The starting design is a 72-residue minibinder that lays two helices against CheW, a chemotaxis protein from Bacillota. Every structure and outcome described here comes from computation, and none has been measured.

The target sequence: MADNRNEEQAVVFYLREQTYGIDIDSVLEIIRMESIVQVPGTPHFIEGIINLRGRIVPVMDLARWFGLEASEITSSSRIIIVEAGESTVGMIVDSVSEVLRFPVSCIEPPPPMIGNMEFIRGVALFDQRMIILLELARVLREEEKTALDQLDMNALKSYV

The starting binder sequence: NKISEKFKKIAKDYLERAKKEEERGETSPFNLGIMYYVLYLIRKRLEEKGIDPELLEIYKEIYEIYMKLKNQ

The predicted pose of the binder on its target:
Amino acid sequence: MADNRNEEQAVVFYLREQTYGIDIDSVLEIIRMESIVQVPGTPHFIEGIINLRGRIVPVMDLARWFGLEASEITSSSRIIIVEAGESTVGMIVDSVSEVLRFPVSCIEPPPPMIGNMEFIRGVALFDQRMIILLELARVLREEEKTALDQLDMNALKSYV
Amino acid sequence: NKISEKFKKIAKDYLERAKKEEERGETSPFNLGIMYYVLYLIRKRLEEKGIDPELLEIYKEIYEIYMKLKNQ
Repeated sequence: MADNRNEEQAVVFYLREQTYGIDIDSVLEIIRMESIVQVPGTPHFIEGIINLRGRIVPVMDLARWFGLEASEITSSSRIIIVEAGESTVGMIVDSVSEVLRFPVSCIEPPPPMIGNMEFIRGVALFDQRMIILLELARVLREEEKTALDQLDMNALKSYV
Repeated sequence: NKISEKFKKIAKDYLERAKKEEERGETSPFNLGIMYYVLYLIRKRLEEKGIDPELLEIYKEIYEIYMKLKNQ
């Protein structure tokens, strides 16, 4: 029996050729790609919205958010529904690998001069893998969170 | 005083990804930040655990790619 002696559980996913992890406690669910409806007036980082069992969830392309080439949608693509601060948002990723449990001691903190990457909490070096750990509360800035909070979900329902 | 084979595999795998970025000429501030992070991790181990010739070569190759992409 492995006791939680300062272990971390992360949902592990891929963007391009890089492996990432986010705290499992931030993940509401992981779904297959659904039709994403583009809606005028949504913030520019939002690809569109989906109807998740009657709830409207805005969806972003995480690779594009990082300034990478936008993800190519395949049968492996997933939408990870997360709490990012007070906002609920879907993140398109290339694929979801697993939920991984690893000791906190495997996490290397970022160097002091990493710059505009405060949303990287650290890098886990575990079982021959490098996993870039994200701090979801910092992925979106206050401006983006405010823009998401101002979406009128009742008006958006007319589009789906 | 020994650099692990697991870490060297991680560094070597990353070098192969960095070479692909260099060949495509594709980079972003995010990717450069990750490359800097990897260089930092390797440098720490070389300083703390001693010079492993293989790891030093991997460091040099990643560093040259980093400088090339940074200066675009």

On the binder's first helix, K6, F7, K9, I10 and Y14 cover the target's L125, Q128, R129 and M130, while R17 meets the target's E17. In the connecting loop, E26 forms a salt bridge with the target's R16. The second helix sets F30, I34 and V38 against mostly hydrophobic side chains, and Y36, Y37 and Y40 against a proline-rich target loop. Further along, L41, K44 and R45 gather around the target's E108.

What does K9L+F30Y do to this binder? Predicted affinity falls, so the start remains the working design. Y30 still rests on the target's F66, M117 and F119, but trades packing against the target's Y20 for a hydrogen bond to it. L9 only grazes the target's Q128, where the longer lysine lay in contact. Either mutation could be responsible.

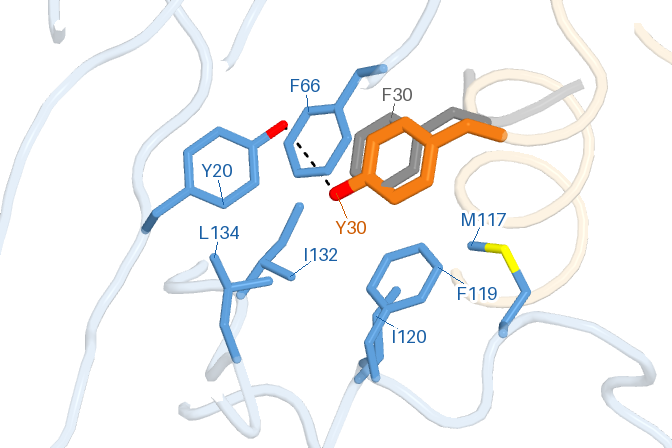
F30Y among the target's Y20, F66, M117 and F119, with the old side chain in gray, the new one in orange and target residues in blue. Here and below, any dashes link polar atoms that lie close in one sampled model; the discussion ignores those that don't recur across predictions.

How does R17I+F30H fare? The modelled interface improves, and this mutant becomes the working design. I17 stays against the target's E17, though without arginine's hydrogen bond to its backbone. H30 leaves the target's M117 but both packs against and hydrogen-bonds to the target's Y20, and the binder's I34 gains contact with the target's Q18. The smaller ring may fit this patch better, but the two mutations cannot be credited separately.

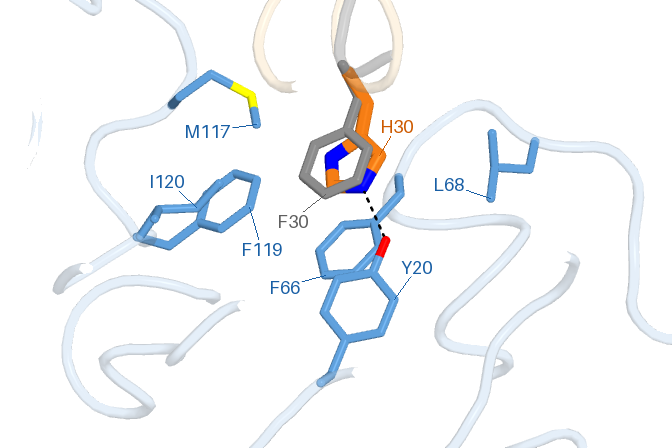
F30H with the target's Y20, F66, L68, M117 and F119.

What happens with K6S, near the beginning of the first helix? Predicted affinity rises, and the mutation is carried forward. The lysine lay against the target's Q128, which the short serine hardly reaches. Reduced contact does not by itself explain the gain.

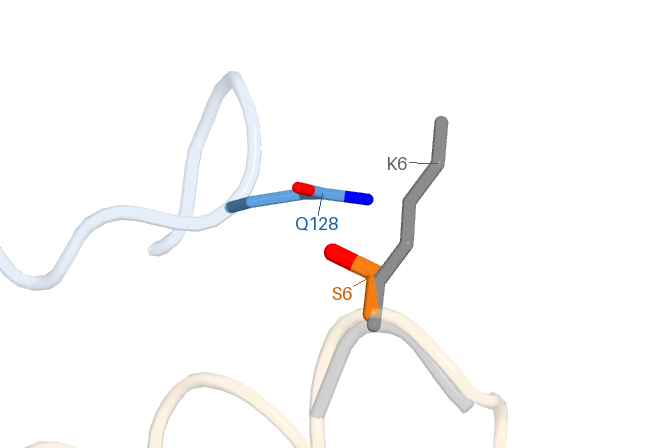
K6S beside the target's Q128.

And T27N+L46F? The pair is predicted to stabilize the complex and joins the working design. Neither position, one in the loop and one on the second helix, keeps a consistent contact with the target before or after. The salt bridge from the binder's E26 to the target's R16, also seen in the starting design, is regained. An indirect effect on the loop is plausible, though it cannot be assigned to either mutation.

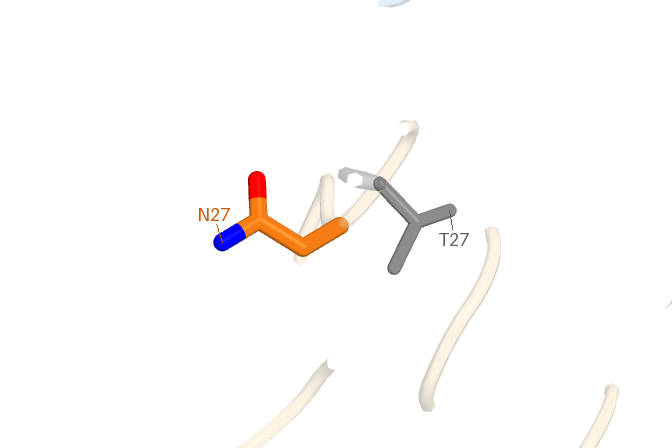
T27N in the binder's loop, with no target residue near enough to be drawn.

What is the effect of K44T? Predicted affinity holds about level, and the working design keeps its lysine. Threonine gives up the salt bridge to the target's E108 and finds no replacement. That bridge appears dispensable, perhaps because the binder's R45 pairs with the same glutamate.

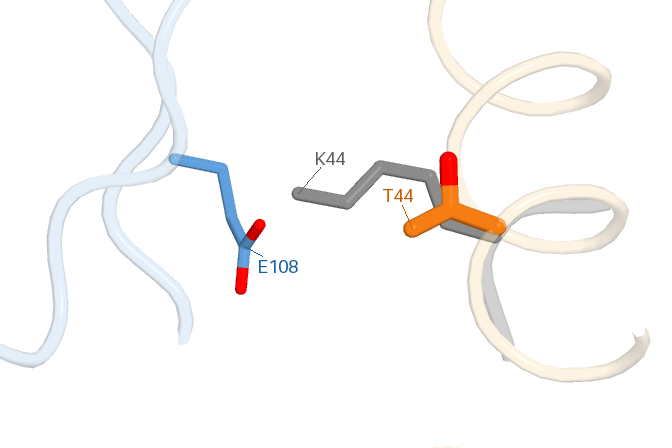
K44T and the target's E108.

How does R24K compare? The calculation has no clear preference, so R24 stays. The arginine forms a salt bridge with the target's E17 but also sits near the positive charge of the target's R16. Lysine engages neither, and losing an attraction together with a repulsion may roughly cancel out.

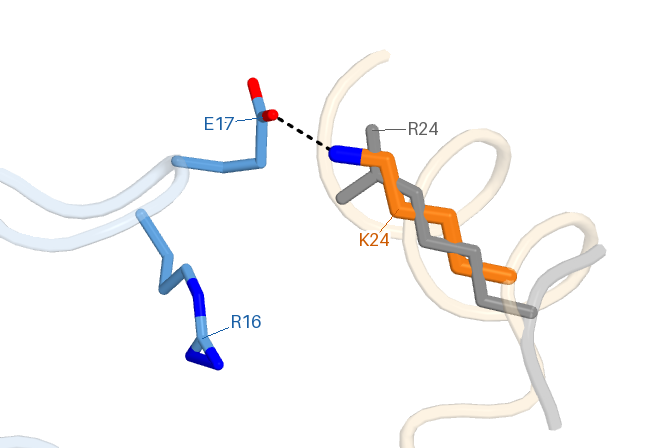
R24K near the target's R16 and E17.

What about R45W on the second helix? It is disfavored by the calculation and is dropped. The salt bridge to the target's E108 disappears, and tryptophan finds no lasting contact in return. This suggests that the charge matters more at position 45 than at 44, although the bulky ring could carry a cost of its own.

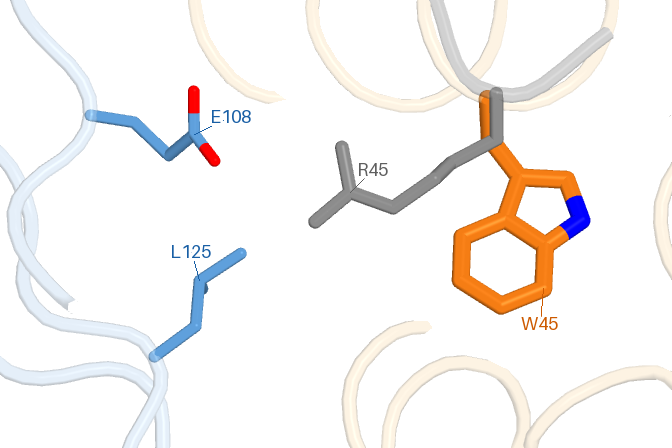
R45W with the target's E108 and L125.

Where does L41A leave the design? Predicted affinity falls sharply, and leucine is retained. Both side chains touch the target's E108, and the binder's Y37 even gains packing there, so the contacts do not account for so large a drop. Leucine may fill space at the interface, or brace its neighbors, in a way that alanine's single methyl group cannot.

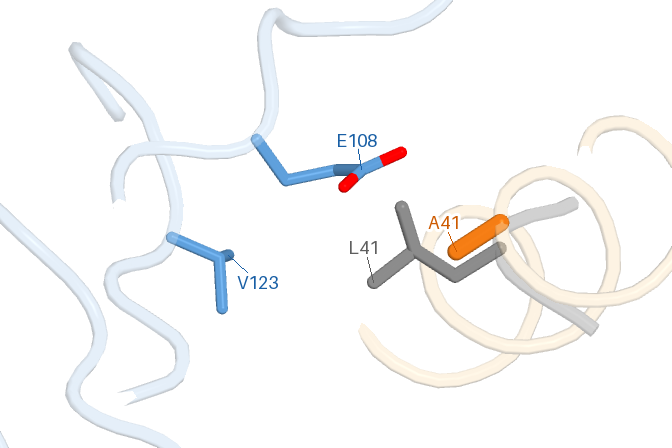
L41A next to the target's E108 and V123.

What comes of enlarging two side chains with A11I+Y40W? The modelled interface is about as good as before, and neither mutation is kept. Position 11 has no regular target partner as either residue. W40 extends the tyrosine's contact with the target's P111 to the adjacent P110. Aromatic faces generally suit proline rings, but the wider coverage brings no net gain in this pair.

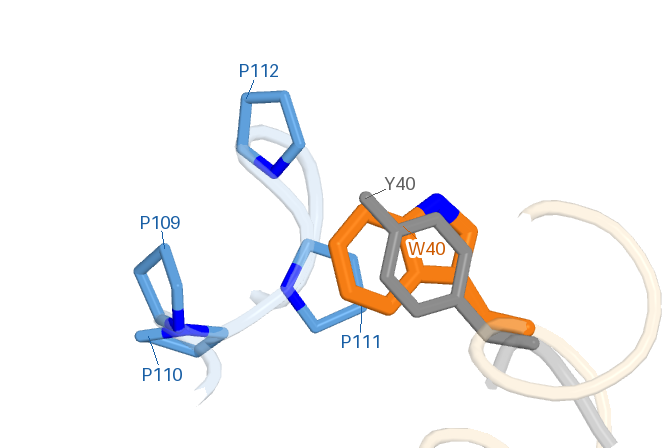
Y40W against the target's prolines P109 to P112.

Does K20H change the picture? Predicted affinity hardly moves, so K20 remains. In the working design, this first-helix lysine lies along the target's E17 and forms a salt bridge with it; histidine keeps the packing and offers a hydrogen bond instead. The target's R16 also loses both its bridge to the binder's E26 and its unfavorable closeness to the binder's R24, changes that may offset each other.

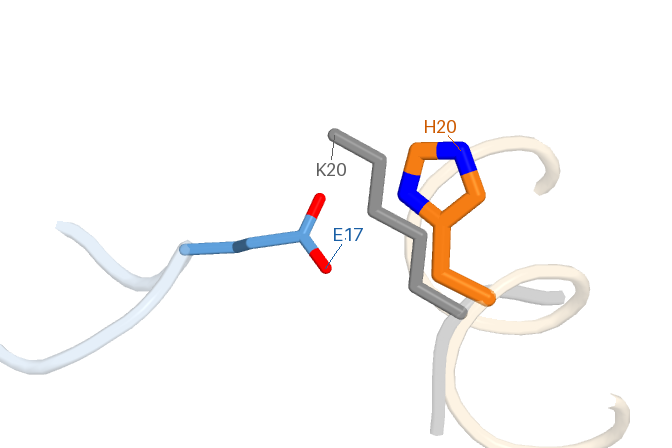
K20H beside the target's E17.

What if position 44 takes asparagine, as in K44N? The mutant is expected to bind about as well as the working design and is set aside. The salt bridge to the target's E108 is lost again, while the binder's Y36 picks up contact with the target's I114. Two neutral replacements now suggest that this lysine's charge contributes little.

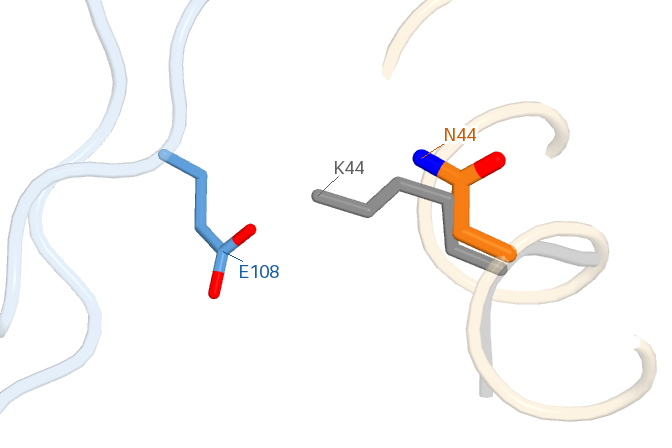
K44N and the target's E108.

How does the complex respond to P29A+I34V? Its predicted stability is essentially unchanged, and the working design stands. A29 loses proline's faint touch on the target's N116, and the shorter V34 keeps the target's I132 but lets go of its Q18. The bridge from the binder's K20 to the target's E17 also goes. This end of the second helix seems to tolerate modest trimming.

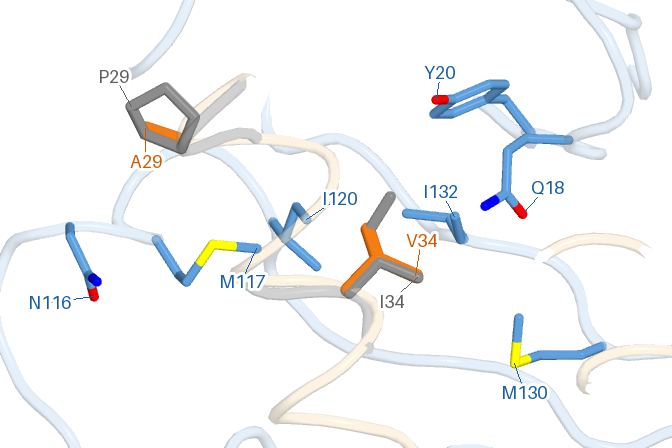
P29A+I34V with the target's Q18, N116, M117 and I132.

What does K9E+V38Y bring? The modelled interface deteriorates badly, and both mutations are discarded. E9 loses the lysine's contact with the target's Q128. Y38 sits on the target's M130 as valine did, but the binder's Y14 no longer does. The large ring may crowd Y14 out, although the charge reversal at position 9 could also contribute.

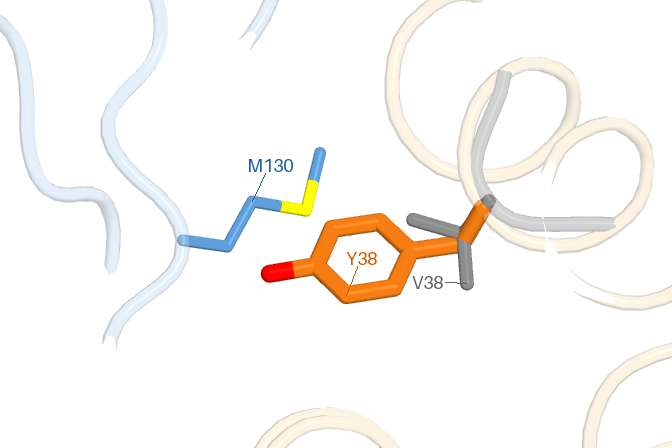
V38Y at the target's M130.

And a ring on the first helix, with E21F? The calculation rates it about the same, so it is not adopted. Glutamate only brushes the target's Q18, whereas phenylalanine settles against it, and the binder's N31 adds a hydrogen bond there. Meanwhile, the binder's I17 and K20 both lose hold of the target's E17. One set of contacts appears to be traded for another of similar worth.

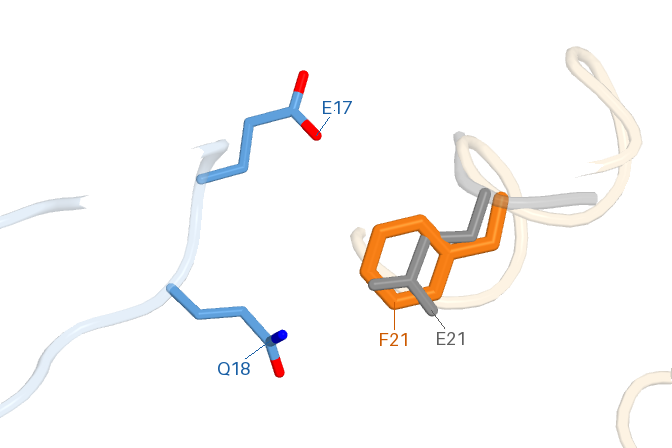
E21F near the target's E17 and Q18.

What follows when K20N+E26Q replaces two charges with amides? Predicted affinity stays much the same, and the charged residues are kept. N20 still lies against the target's E17, with a hydrogen bond in place of the salt bridge. Q26 loses the bridge to the target's R16 and just skims its L68 and E69. These ion pairs may be worth little because water competes well for charged groups.

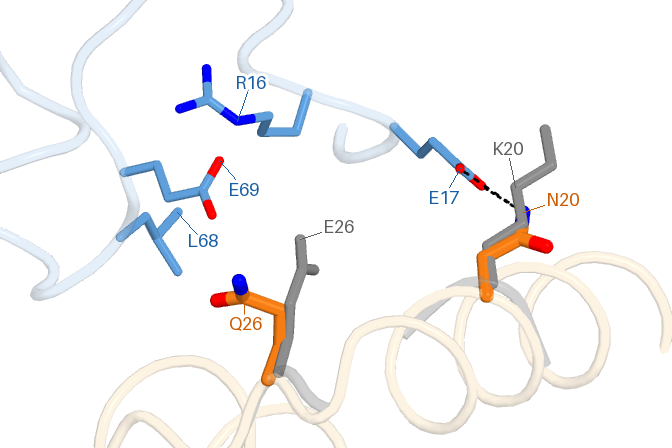
K20N+E26Q with the target's R16, E17, L68 and E69.

How does H30L+Y37M turn out? It is neither favored nor disfavored by the calculation, leaving the working design as it is. L30 keeps histidine's packing against the target's Y20, F66, L68 and F119, without the hydrogen bond. M37 gives up tyrosine's hydrogen bonds to the target backbone at E108, P109 and V123, but stays on the target's P110, P111 and V123 and reaches its I114 and I120. The binder's I34 gains the target's Y20, while the binder's K20 loses its salt bridge. New hydrophobic contact may compensate for the missing polar bonds.

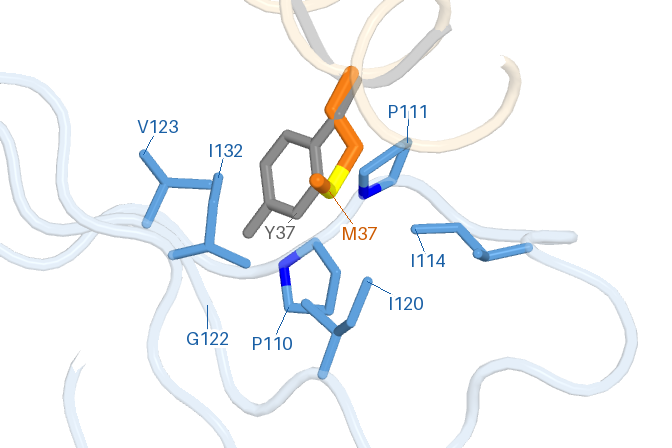
Y37M among the target's P110, P111, I114, I120 and V123.

What happens when Y37F removes just the hydroxyl? The modelled interface holds steady, and tyrosine stays. The hydrogen bonds to the target backbone vanish, but the ring still covers the target's P109, P110, P111, G122 and V123 and adds its M117. Together with the methionine variant, this points to packing as the main job of position 37.

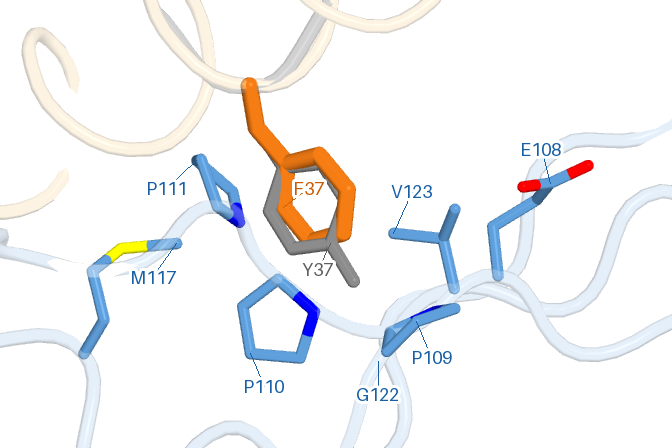
Y37F with the target's E108 to P111, M117, G122 and V123.

What does H30I do? Predicted affinity is about equal, and histidine is retained. Isoleucine cannot hydrogen-bond to the target's Y20, but it still packs against the target's Y20, F66 and L68, and exchanges F119 for M117. The histidine's hydrogen bond therefore looks optional when a side chain of similar size covers the patch.

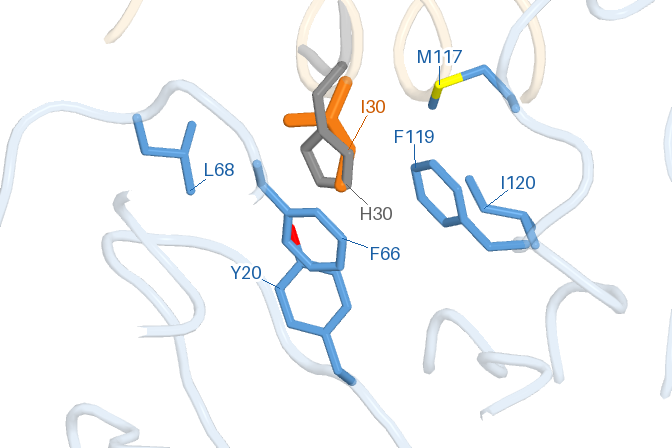
H30I among the target's Y20, F66, L68, M117 and F119.

The best design of the series carries K6S+R17I+T27N+F30H+L46F. It is expected to be a much stronger binder than the start, and its interface is predicted with confidence.

Its sequence: NKISESFKKIAKDYLEIAKKEEERGENSPHNLGIMYYVLYLIRKRFEEKGIDPELLEIYKEIYEIYMKLKNQ

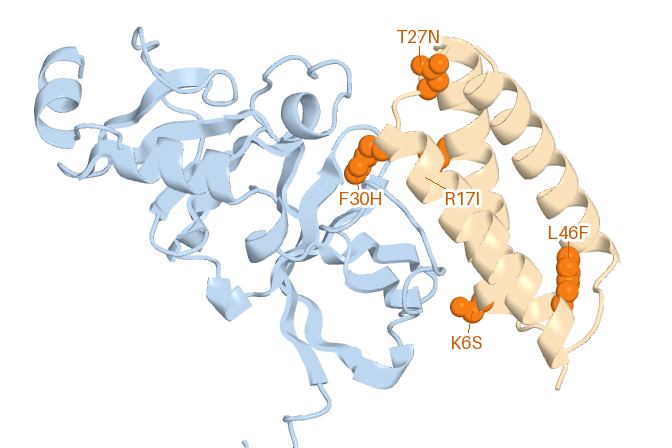
The whole final complex, with the target in pale blue, the binder in pale orange and the side chains that differ from the start as orange spheres.

For this face of CheW, the predictions favor well-fitted packing along the binder's second helix. The clearest preferences lie beside the target's E108: leucine over alanine at binder position 41, and arginine over tryptophan at 45. Position 37 suits an aromatic or long hydrophobic side chain against the target's prolines. Position 30 suits a medium-sized one against the target's Y20 and F66, whether histidine, isoleucine or, in a double mutant, leucine. Neither position appears to need its hydrogen bonds.

On the first helix, the best model keeps F7, I10 and Y14 against the target's L125 to M130 stretch, although these positions are never varied. Serine is favored over lysine at binder position 6, while I17, N27 and F46 are supported only as members of pairs. The salt bridges from binder positions 20, 24, 26 and 44 look replaceable.

The calculations argue against cutting L41 down to alanine or exchanging R45 for a bulky neutral ring. They also caution against tyrosine at binder positions 30 and 38 and against replacing K9, though those effects are not separated. Larger rings at 21 and 40 add local contact without a predicted gain, so the fit of a side chain seems to count for more here than its size.